Reading the Interface Between a Minibinder and a Bacteroidales Peptidase Domain

The surface our binder covers is a patch of strands rich in aromatic side chains, bordered by loops that carry charged ones. It belongs to a Peptidase S24/S26A/S26B/S26C domain-containing protein from Bacteroidales. The binder, 71 residues long, meets it with its third strand and a helix. All structures and outcomes here are computed, and none is measured.

Target sequence: MADIDDLKQFRPVIDLNAELVRHPEATFYGRVAGDSLSDAGLHDGDVLVIDRSLEPSDGSLVVCFADGEFRAGYMSVRRDGVWLVPAAGDRGAVRLDGEGRVPVWGVVTYVIKNVSP

Starting binder: MKVEILTKVKKTENGYKLFKRVRLEDENGKVKRSIELEAFAKNEKELEKLMKWADEFQEEAQKEFEKRLEQ

This is the structural model for those sequences.
């Protein structure tokens, strides 16, 4: 008869549920379709783990709605304000604070990429 | 163009699966924008919280996609 202490020896080093789902009541999964988020380095088939309960900070990958689009990018806290910056430089940066600001909908905590050929 | 919305809740062995899709389609039915979210809840209390945020997502997505209709 297997002892319960013996079973505890087989805990995984990486538990994807524990790592990915920190706030189950606030976590969503989005799949990127086409090239709509390519400016953020997110490509067709990528899966985003999005946590609505997290406060975004400098360097957070976030999603929002701007200019009639669903967008993603990195939050950059600067002297002149808070910005959503594409993965490849400042072209197309969008203001996240101040008048006319674009609210963050959620923080992306993980991107799951299928890299198989 | 028009905004199409699909919401599904499926009871599963371990709880519930929530699916929401918001699409912008042209008059021929061609999809111009599509956003899909999934979430999983272990019980009805979690499902209610997730549904509230999914409804907010839908409202924001529809509002932004409708801006494209004005162009």
């Amino acid at each position: 008869m297997a002892d319960i202490d013996d079973l505890k020896q087989f805990r995984p080093v990486i538990d994807l549920n524990a790592e990915l789902v920190r706030h189950p009541e606030a976590t969503f999964y989005g799949r990127v379709a086409g090239d709509s988020l390519s400016d953020a380095g997110l490509h067709d088939g990528d899966v985003l783990v999005i946590d609505r309960s997290l406060e975004p900070s400098d360097g957070s990958l976030v999603v929002c709605f701007a200019d009639g689009e669903f967008r993603a990018g990195y939050m950059s806290v600067r002297r002149d304000g808070v910005w959503l910056v594409p993965a490849a430089g400042d072209r197309g940066a969008v203001r996240l604070d101040g008048e006319g600001r674009v609210p963050v909908w959620g923080v992306v905590t993980y991107v799951i990429k299928n890299v198989s050929p | 163009m028009k905004v199409e919305i699909l919401t599904k809740v499926k009871k599963t062995e371990n709880g519930y699966k929530l699916f929401k899709r918001v699409r912008l389609e042209d008059e021929n039915g061609k999809v111009k924008r599509s956003i899909e979210l999934e979430a999983f809840a272990k019980n009805e209390k979690e499902l209610e919280k997730l549904m509230k945020w999914a409804d907010e997502f839908q409202e924001e997505a529809q509002k932004e996609f409708e801006k494209r209709l004005e162009q």

Each design edits the template, meaning the best binder so far, and is compared with it.

We begin with Arg68 to His. This arginine on the binder's helix lies against target Gly68 and forms a salt bridge with target Glu69. Is the edit likely to make the binder stickier?

Result: No, likely about unchanged, so the template stays. Histidine keeps the Gly68 contact but loses the salt bridge, which apparently contributes little.

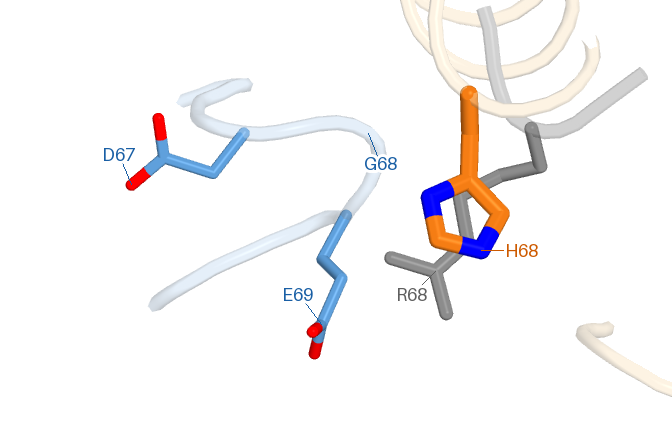
Arg68 to His near target Asp67, Gly68 and Glu69, with the old side chain gray, the new one orange and target residues blue. Here and below, any dashes link polar atoms that lie close in one sampled model; the discussion ignores those that don't recur across predictions.

Take two helix edits together, Trp53 to Ile and Phe57 to Leu. The tryptophan rests on target Ala26, Phe28, Arg52 and Ser53, the phenylalanine on target Phe65, Phe70 and Trp105. What follows for target engagement?

Result: Probably weaker engagement, and the template stands. The binder has no reliable placement, so new contacts cannot be read. Lost aromatic packing is plausible, but this pair cannot tell us which edit matters.

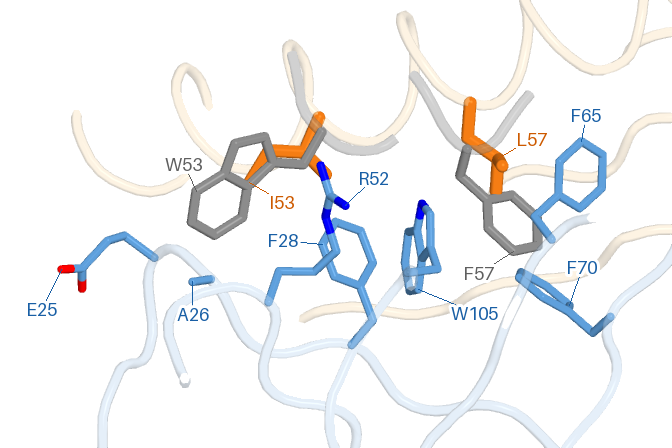
Trp53 to Ile and Phe57 to Leu, with target Phe28, Arg52, Phe65, Phe70 and Trp105.

Binder Phe40, on the strand, touches target Tyr29, while binder Ala61, on the helix, touches target Phe65. In what direction, if any, would Phe40 to Leu with Ala61 to Ile move binding?

Result: Sharply downward in the prediction, with no trustworthy pose. We discard both edits. Removing a ring could cost packing, and enlarging an alanine could cause crowding, but neither is tested alone.

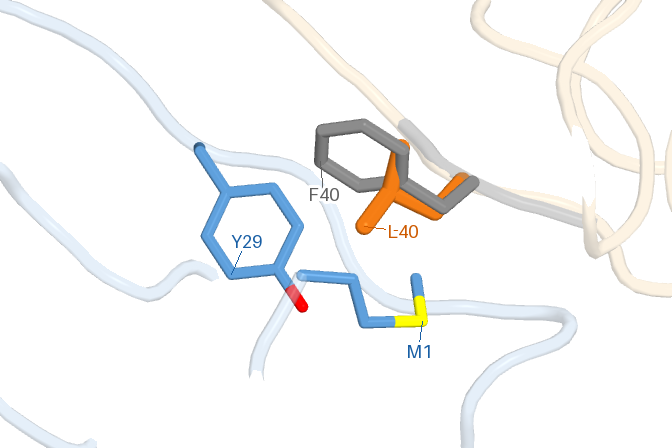
Phe40 to Leu, with target Met1 and Tyr29.

On the binder's strand, Ile35 sits against target Phe65 and Phe70. Would Ile35 to Val strengthen the grip?

Result: Yes, it strengthens predicted binding, and this design becomes the template. Valine here touches only Phe70. It keeps the branched shape that suits strands and may fit more easily, though the contacts do not explain the gain.

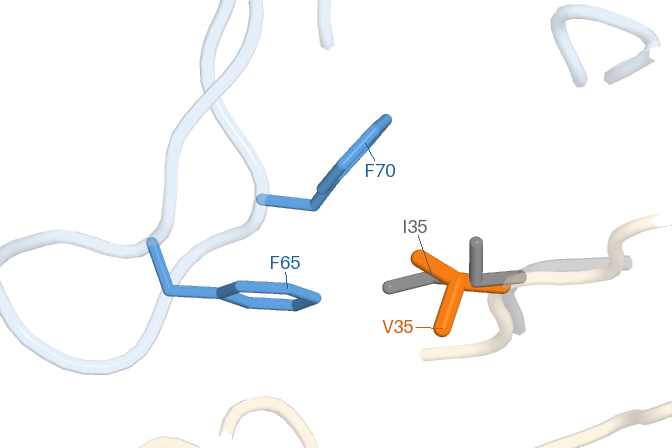
Ile35 to Val beside target Phe65 and Phe70.

Consider Glu46 to Phe with Phe65 to Ser, both on the binder's helix. Glu46 touches target Pro24 and the similarly charged Glu25. The binder's own Phe65 only grazes target Gly68 and Phe70. Is this pair likely to be stickier?

Result: No, likely far less sticky, and the template holds. No dependable pose emerges. Serine may deprive the binder of internal support, or the new ring may suit the acidic loop poorly; we cannot separate the two.

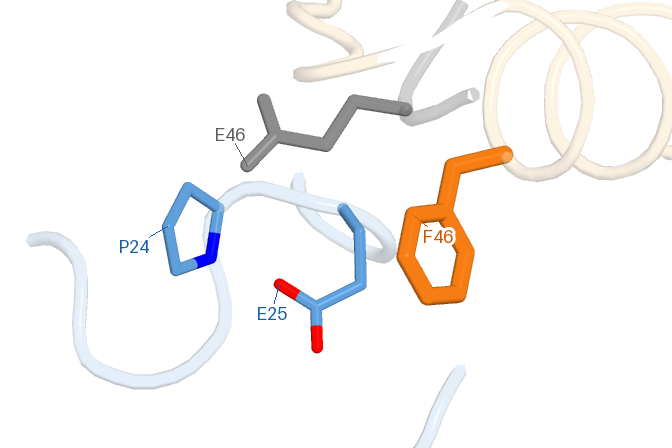
Glu46 to Phe near target Pro24 and Glu25.

Binder Ala39, on the strand, contacts target Phe28, and binder Phe57 currently contacts target Phe65 and Trp105. Can you predict the consequence of Ala39 to Tyr with Phe57 to Ile?

Result: Probably much weaker engagement, so neither edit is kept. The binder's position is uncertain. Tyrosine may be too bulky beside Phe28, isoleucine may cover less than the ring it replaces, or both.

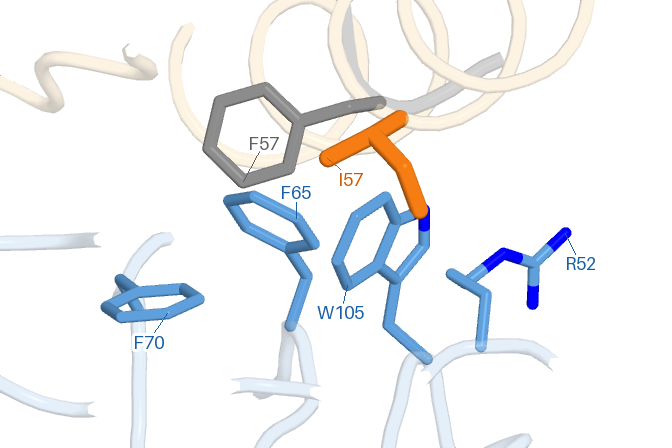
Phe57 to Ile, laid onto the template's pose, with target Arg52, Phe65, Phe70 and Trp105.

Two residues of the binder's strand meet target Tyr29: Glu38 through a hydrogen bond between backbones, and Phe40 through packing. Which way, if any, would Glu38 to Lys with Phe40 to Ile move binding?

Result: Downward, as modelled, and we keep the template. Lysine preserves the backbone bond, but isoleucine only brushes target Pro24 and Tyr29. Thinner packing is a reasonable suspect, although the charge reversal could also contribute.

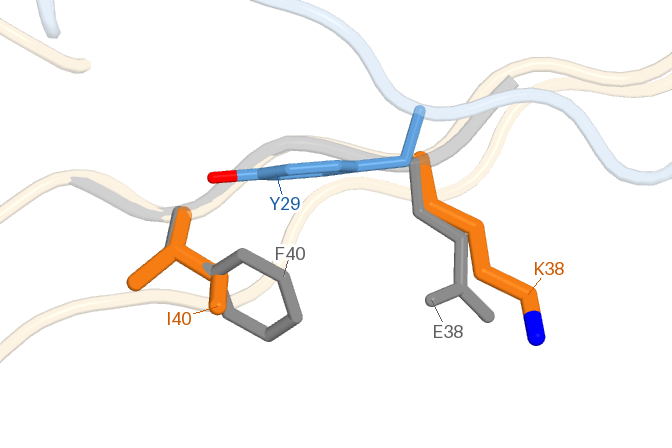
Glu38 to Lys and Phe40 to Ile beside target Tyr29.

Now comes Phe57 to Glu, where the binder's ring meets target Phe65 and Trp105. Would this tighten the grip?

Result: No, the predicted grip is far weaker, and the edit is dropped. The binder finds no convincing pose. A carboxylate among aromatic rings would give up water without gaining a charged partner, which probably adds to the cost of losing the ring.

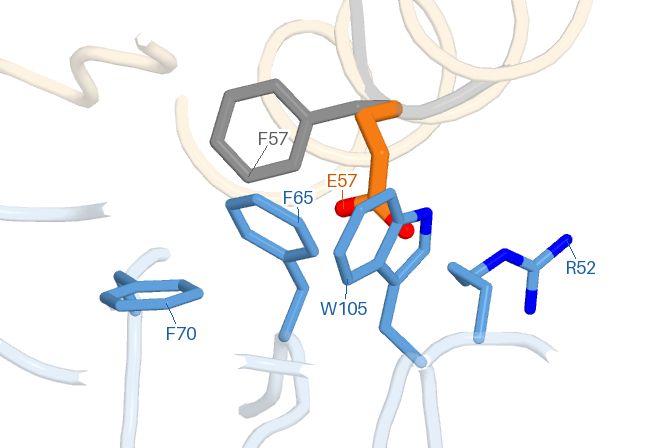
Phe57 to Glu, laid onto the template's pose, with target Arg52, Phe65, Phe70 and Trp105.

Leu37 reaches from the binder's strand to target Phe28 and Trp105. Is Leu37 to Ala likely to make the binder stickier?

Result: No, likely much less sticky, so leucine stays. The pose becomes unreliable. A lone methyl group presumably cannot reach both rings and leaves a gap in the hydrophobic interface.

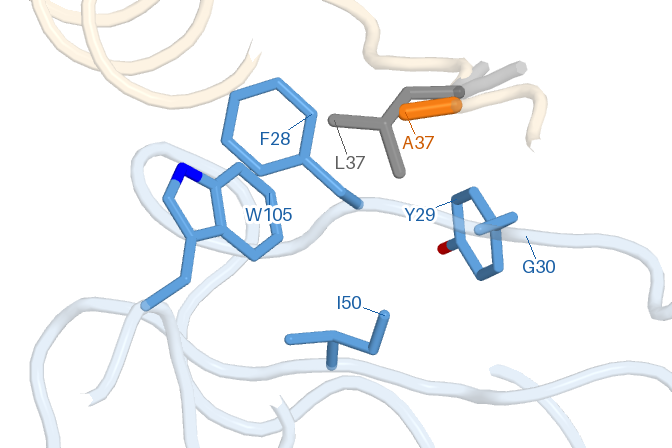
Leu37 to Ala, with target Phe28, Tyr29, Gly30, Ile50 and Trp105.

Glu60, on the binder's helix, leans on target Phe65. What does Glu60 to Leu mean for engagement?

Result: Probably stronger engagement, giving a new template that also carries Val35. Leucine touches both target Phe65 and Trp105. That tryptophan also gains a hydrogen bond from the backbone of binder Trp53 and packing from binder Glu56. Replacing a charge with hydrocarbon seems to let the helix settle onto the aromatic patch.

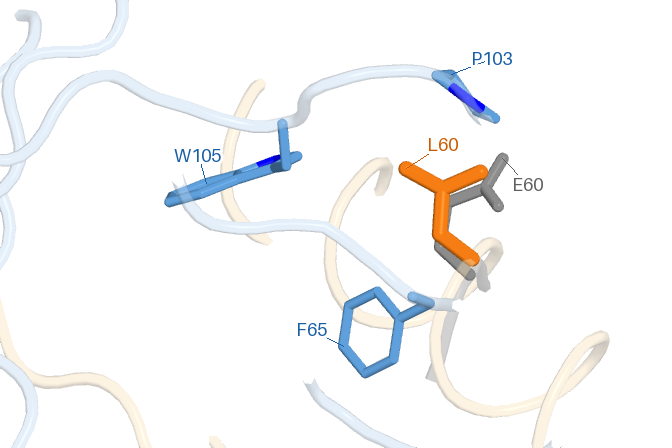
Glu60 to Leu, with target Phe65, Pro103 and Trp105.

The binder's helix also meets target Phe28 through Ala54. Where, if anywhere, would Ala54 to Asp move binding?

Result: Downward, by prediction, so alanine remains. Aspartate still touches Phe28, but binder Trp53 loses its backbone bond to target Trp105. A larger, charged group against the ring may nudge the helix away.

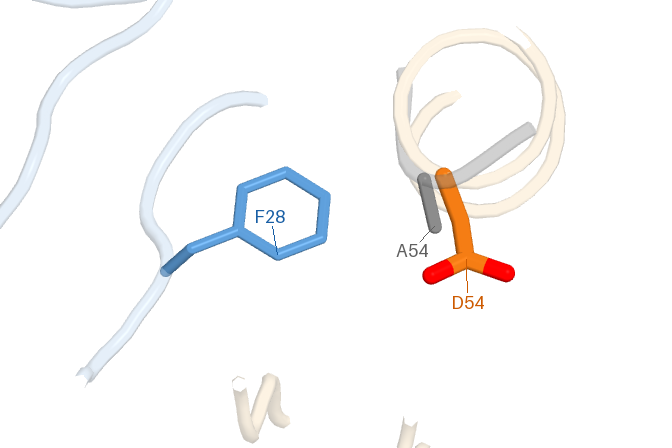
Ala54 to Asp beside target Phe28.

In this template, binder Phe57 contacts target Phe65, Phe70 and Trp105. Would Phe57 to Leu, made alone, strengthen the grip?

Result: No, it weakens the modelled grip, and phenylalanine stays. Leucine keeps Phe65 and Trp105 but misses Phe70. Binder Arg33 also loses touch with target Glu69, and binder Glu56 with Trp105. Hydrophobicity alone seems insufficient without the ring's reach and flat face.

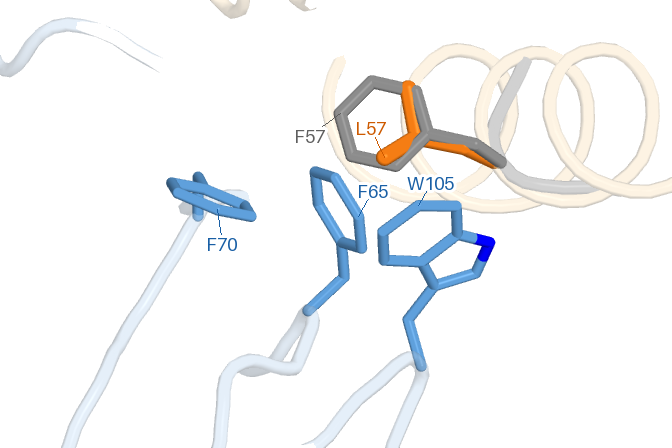
Phe57 to Leu among target Phe65, Phe70 and Trp105.

Next we pair Glu38 to Phe with Trp53 to Asp. Binder Glu38 shares a backbone hydrogen bond with target Tyr29. Binder Trp53 touches target Ala26, Phe28 and Arg52, bonds to the backbone of target Glu25, and uses its own backbone to bond with target Trp105. Is the pair likely to make the binder stickier?

Result: Yes, likely stickier, and both edits enter the template. Phe38 keeps the backbone bond and adds packing on Tyr29. Asp53 gives up Glu25 and Ala26, retains the other contacts, and forms a salt bridge with Arg52. Either ring packing or charge pairing could explain the gain, and neither edit can be credited alone.

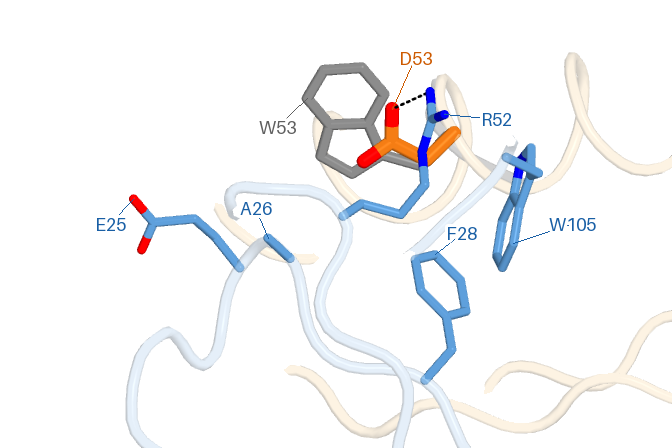
Trp53 to Asp, with target Glu25, Ala26, Phe28, Arg52 and Trp105.

Binder Arg68 now only skims target Gly68. What do you expect for engagement after Arg68 to Lys?

Result: Probably no real change, and the template stands. Lysine lightly touches target Asp67 and Gly68. As with histidine, the tolerance suggests that this end of the helix contributes little.

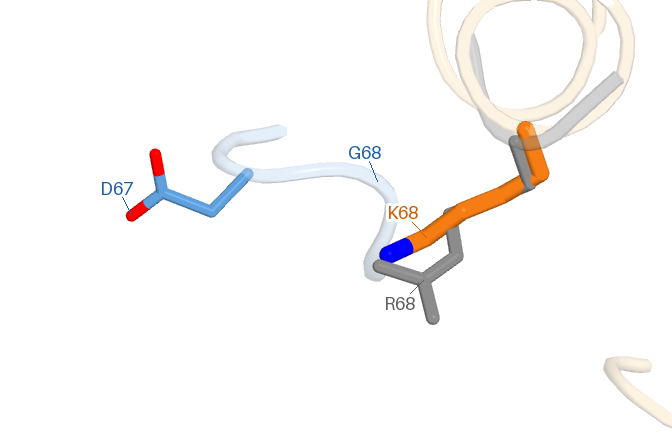
Arg68 to Lys near target Asp67 and Gly68.

Met51, on the binder's helix, has no lasting contact with the target. In what direction, if any, would Met51 to Gln move binding?

Result: Predicted binding stays about put, as does the template. Glutamine makes no steady contact either, which probably explains the indifference.

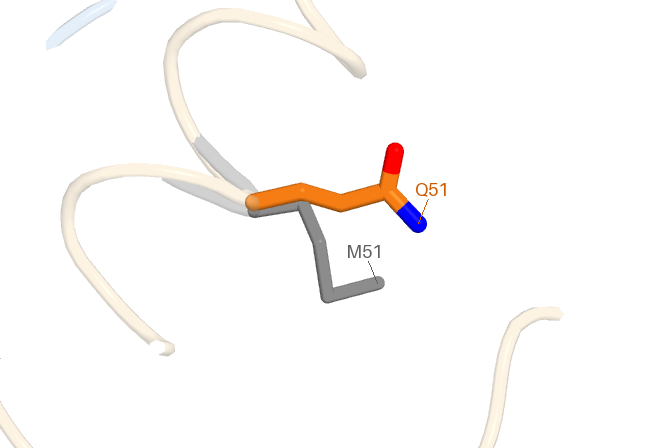
Met51 to Gln, with no target residue close enough to draw.

Lys49, on the binder's helix, rests against target Glu25. Would Lys49 to Glu strengthen the grip?

Result: No, computed binding stays roughly where it was, and lysine is retained. Glutamate still touches Glu25, bringing like charges close. Water may screen the repulsion at this edge of the site.

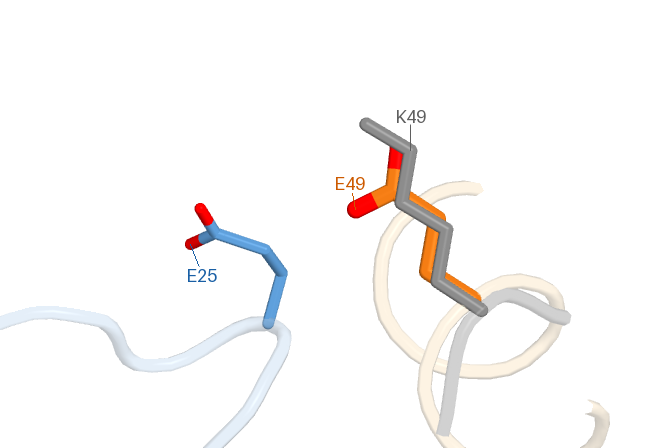
Lys49 to Glu beside target Glu25.

Binder Val31 sits in a loop without steady target contact, while binder Leu50, on the helix, touches target Glu25, Ala26 and Phe28. Is Val31 to Pro with Leu50 to Lys likely to make the binder stickier?

Result: No, likely about unchanged, so the template remains. Proline makes no steady contact. Lysine touches Glu25 and Phe28 and hydrogen-bonds to the backbone of target Pro24 and Thr27, while binder Arg68 bonds to the backbone of target Gly68. However, binder Lys49, Ala54 and Leu60 lose contact with target Glu25, Phe28 and Trp105, respectively. Gains and losses may cancel.

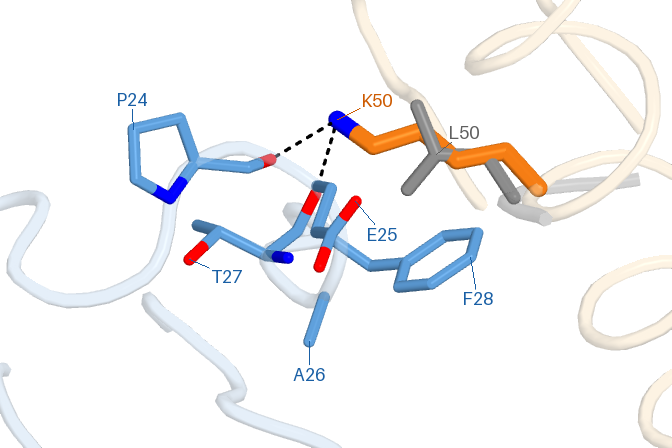
Leu50 to Lys, with target Pro24, Glu25, Ala26, Thr27 and Phe28.

The best design overall carries Ile35 to Val, Glu38 to Phe, Trp53 to Asp and Glu60 to Leu. Its interface is confidently modelled, and it is predicted to bind far better than the starting binder.

Final binder: MKVEILTKVKKTENGYKLFKRVRLEDENGKVKRSVELFAFAKNEKELEKLMKDADEFQELAQKEFEKRLEQ

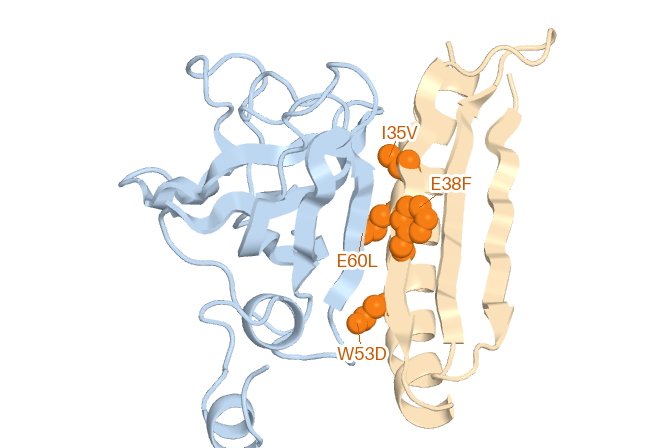
The whole final complex, with the target pale blue, the binder pale orange and the side chains that differ from the start as orange spheres.

So what does this target want? The predictions favor close hydrophobic cover for its Phe28, Phe65, Phe70 and Trp105. On the binder, that means leucine at 37, an aromatic ring at 57, leucine rather than glutamate at 60, compact valine at 35 and alanine at 54. Small residues at 39 and 61 and phenylalanines at 40 and 65 also look worth keeping, though these change only in paired edits.

The predictions also favor, as a pair, phenylalanine at binder position 38 against target Tyr29 and aspartate at 53 facing target Arg52, with the backbone bond to Tyr29 preserved. Binder positions 31, 49, 50, 51 and 68 tolerate the replacements tried. The changes to avoid, according to the predictions, are shrinking Leu37, removing the ring at 57, and placing acids at 54 or 57 against the aromatic patch.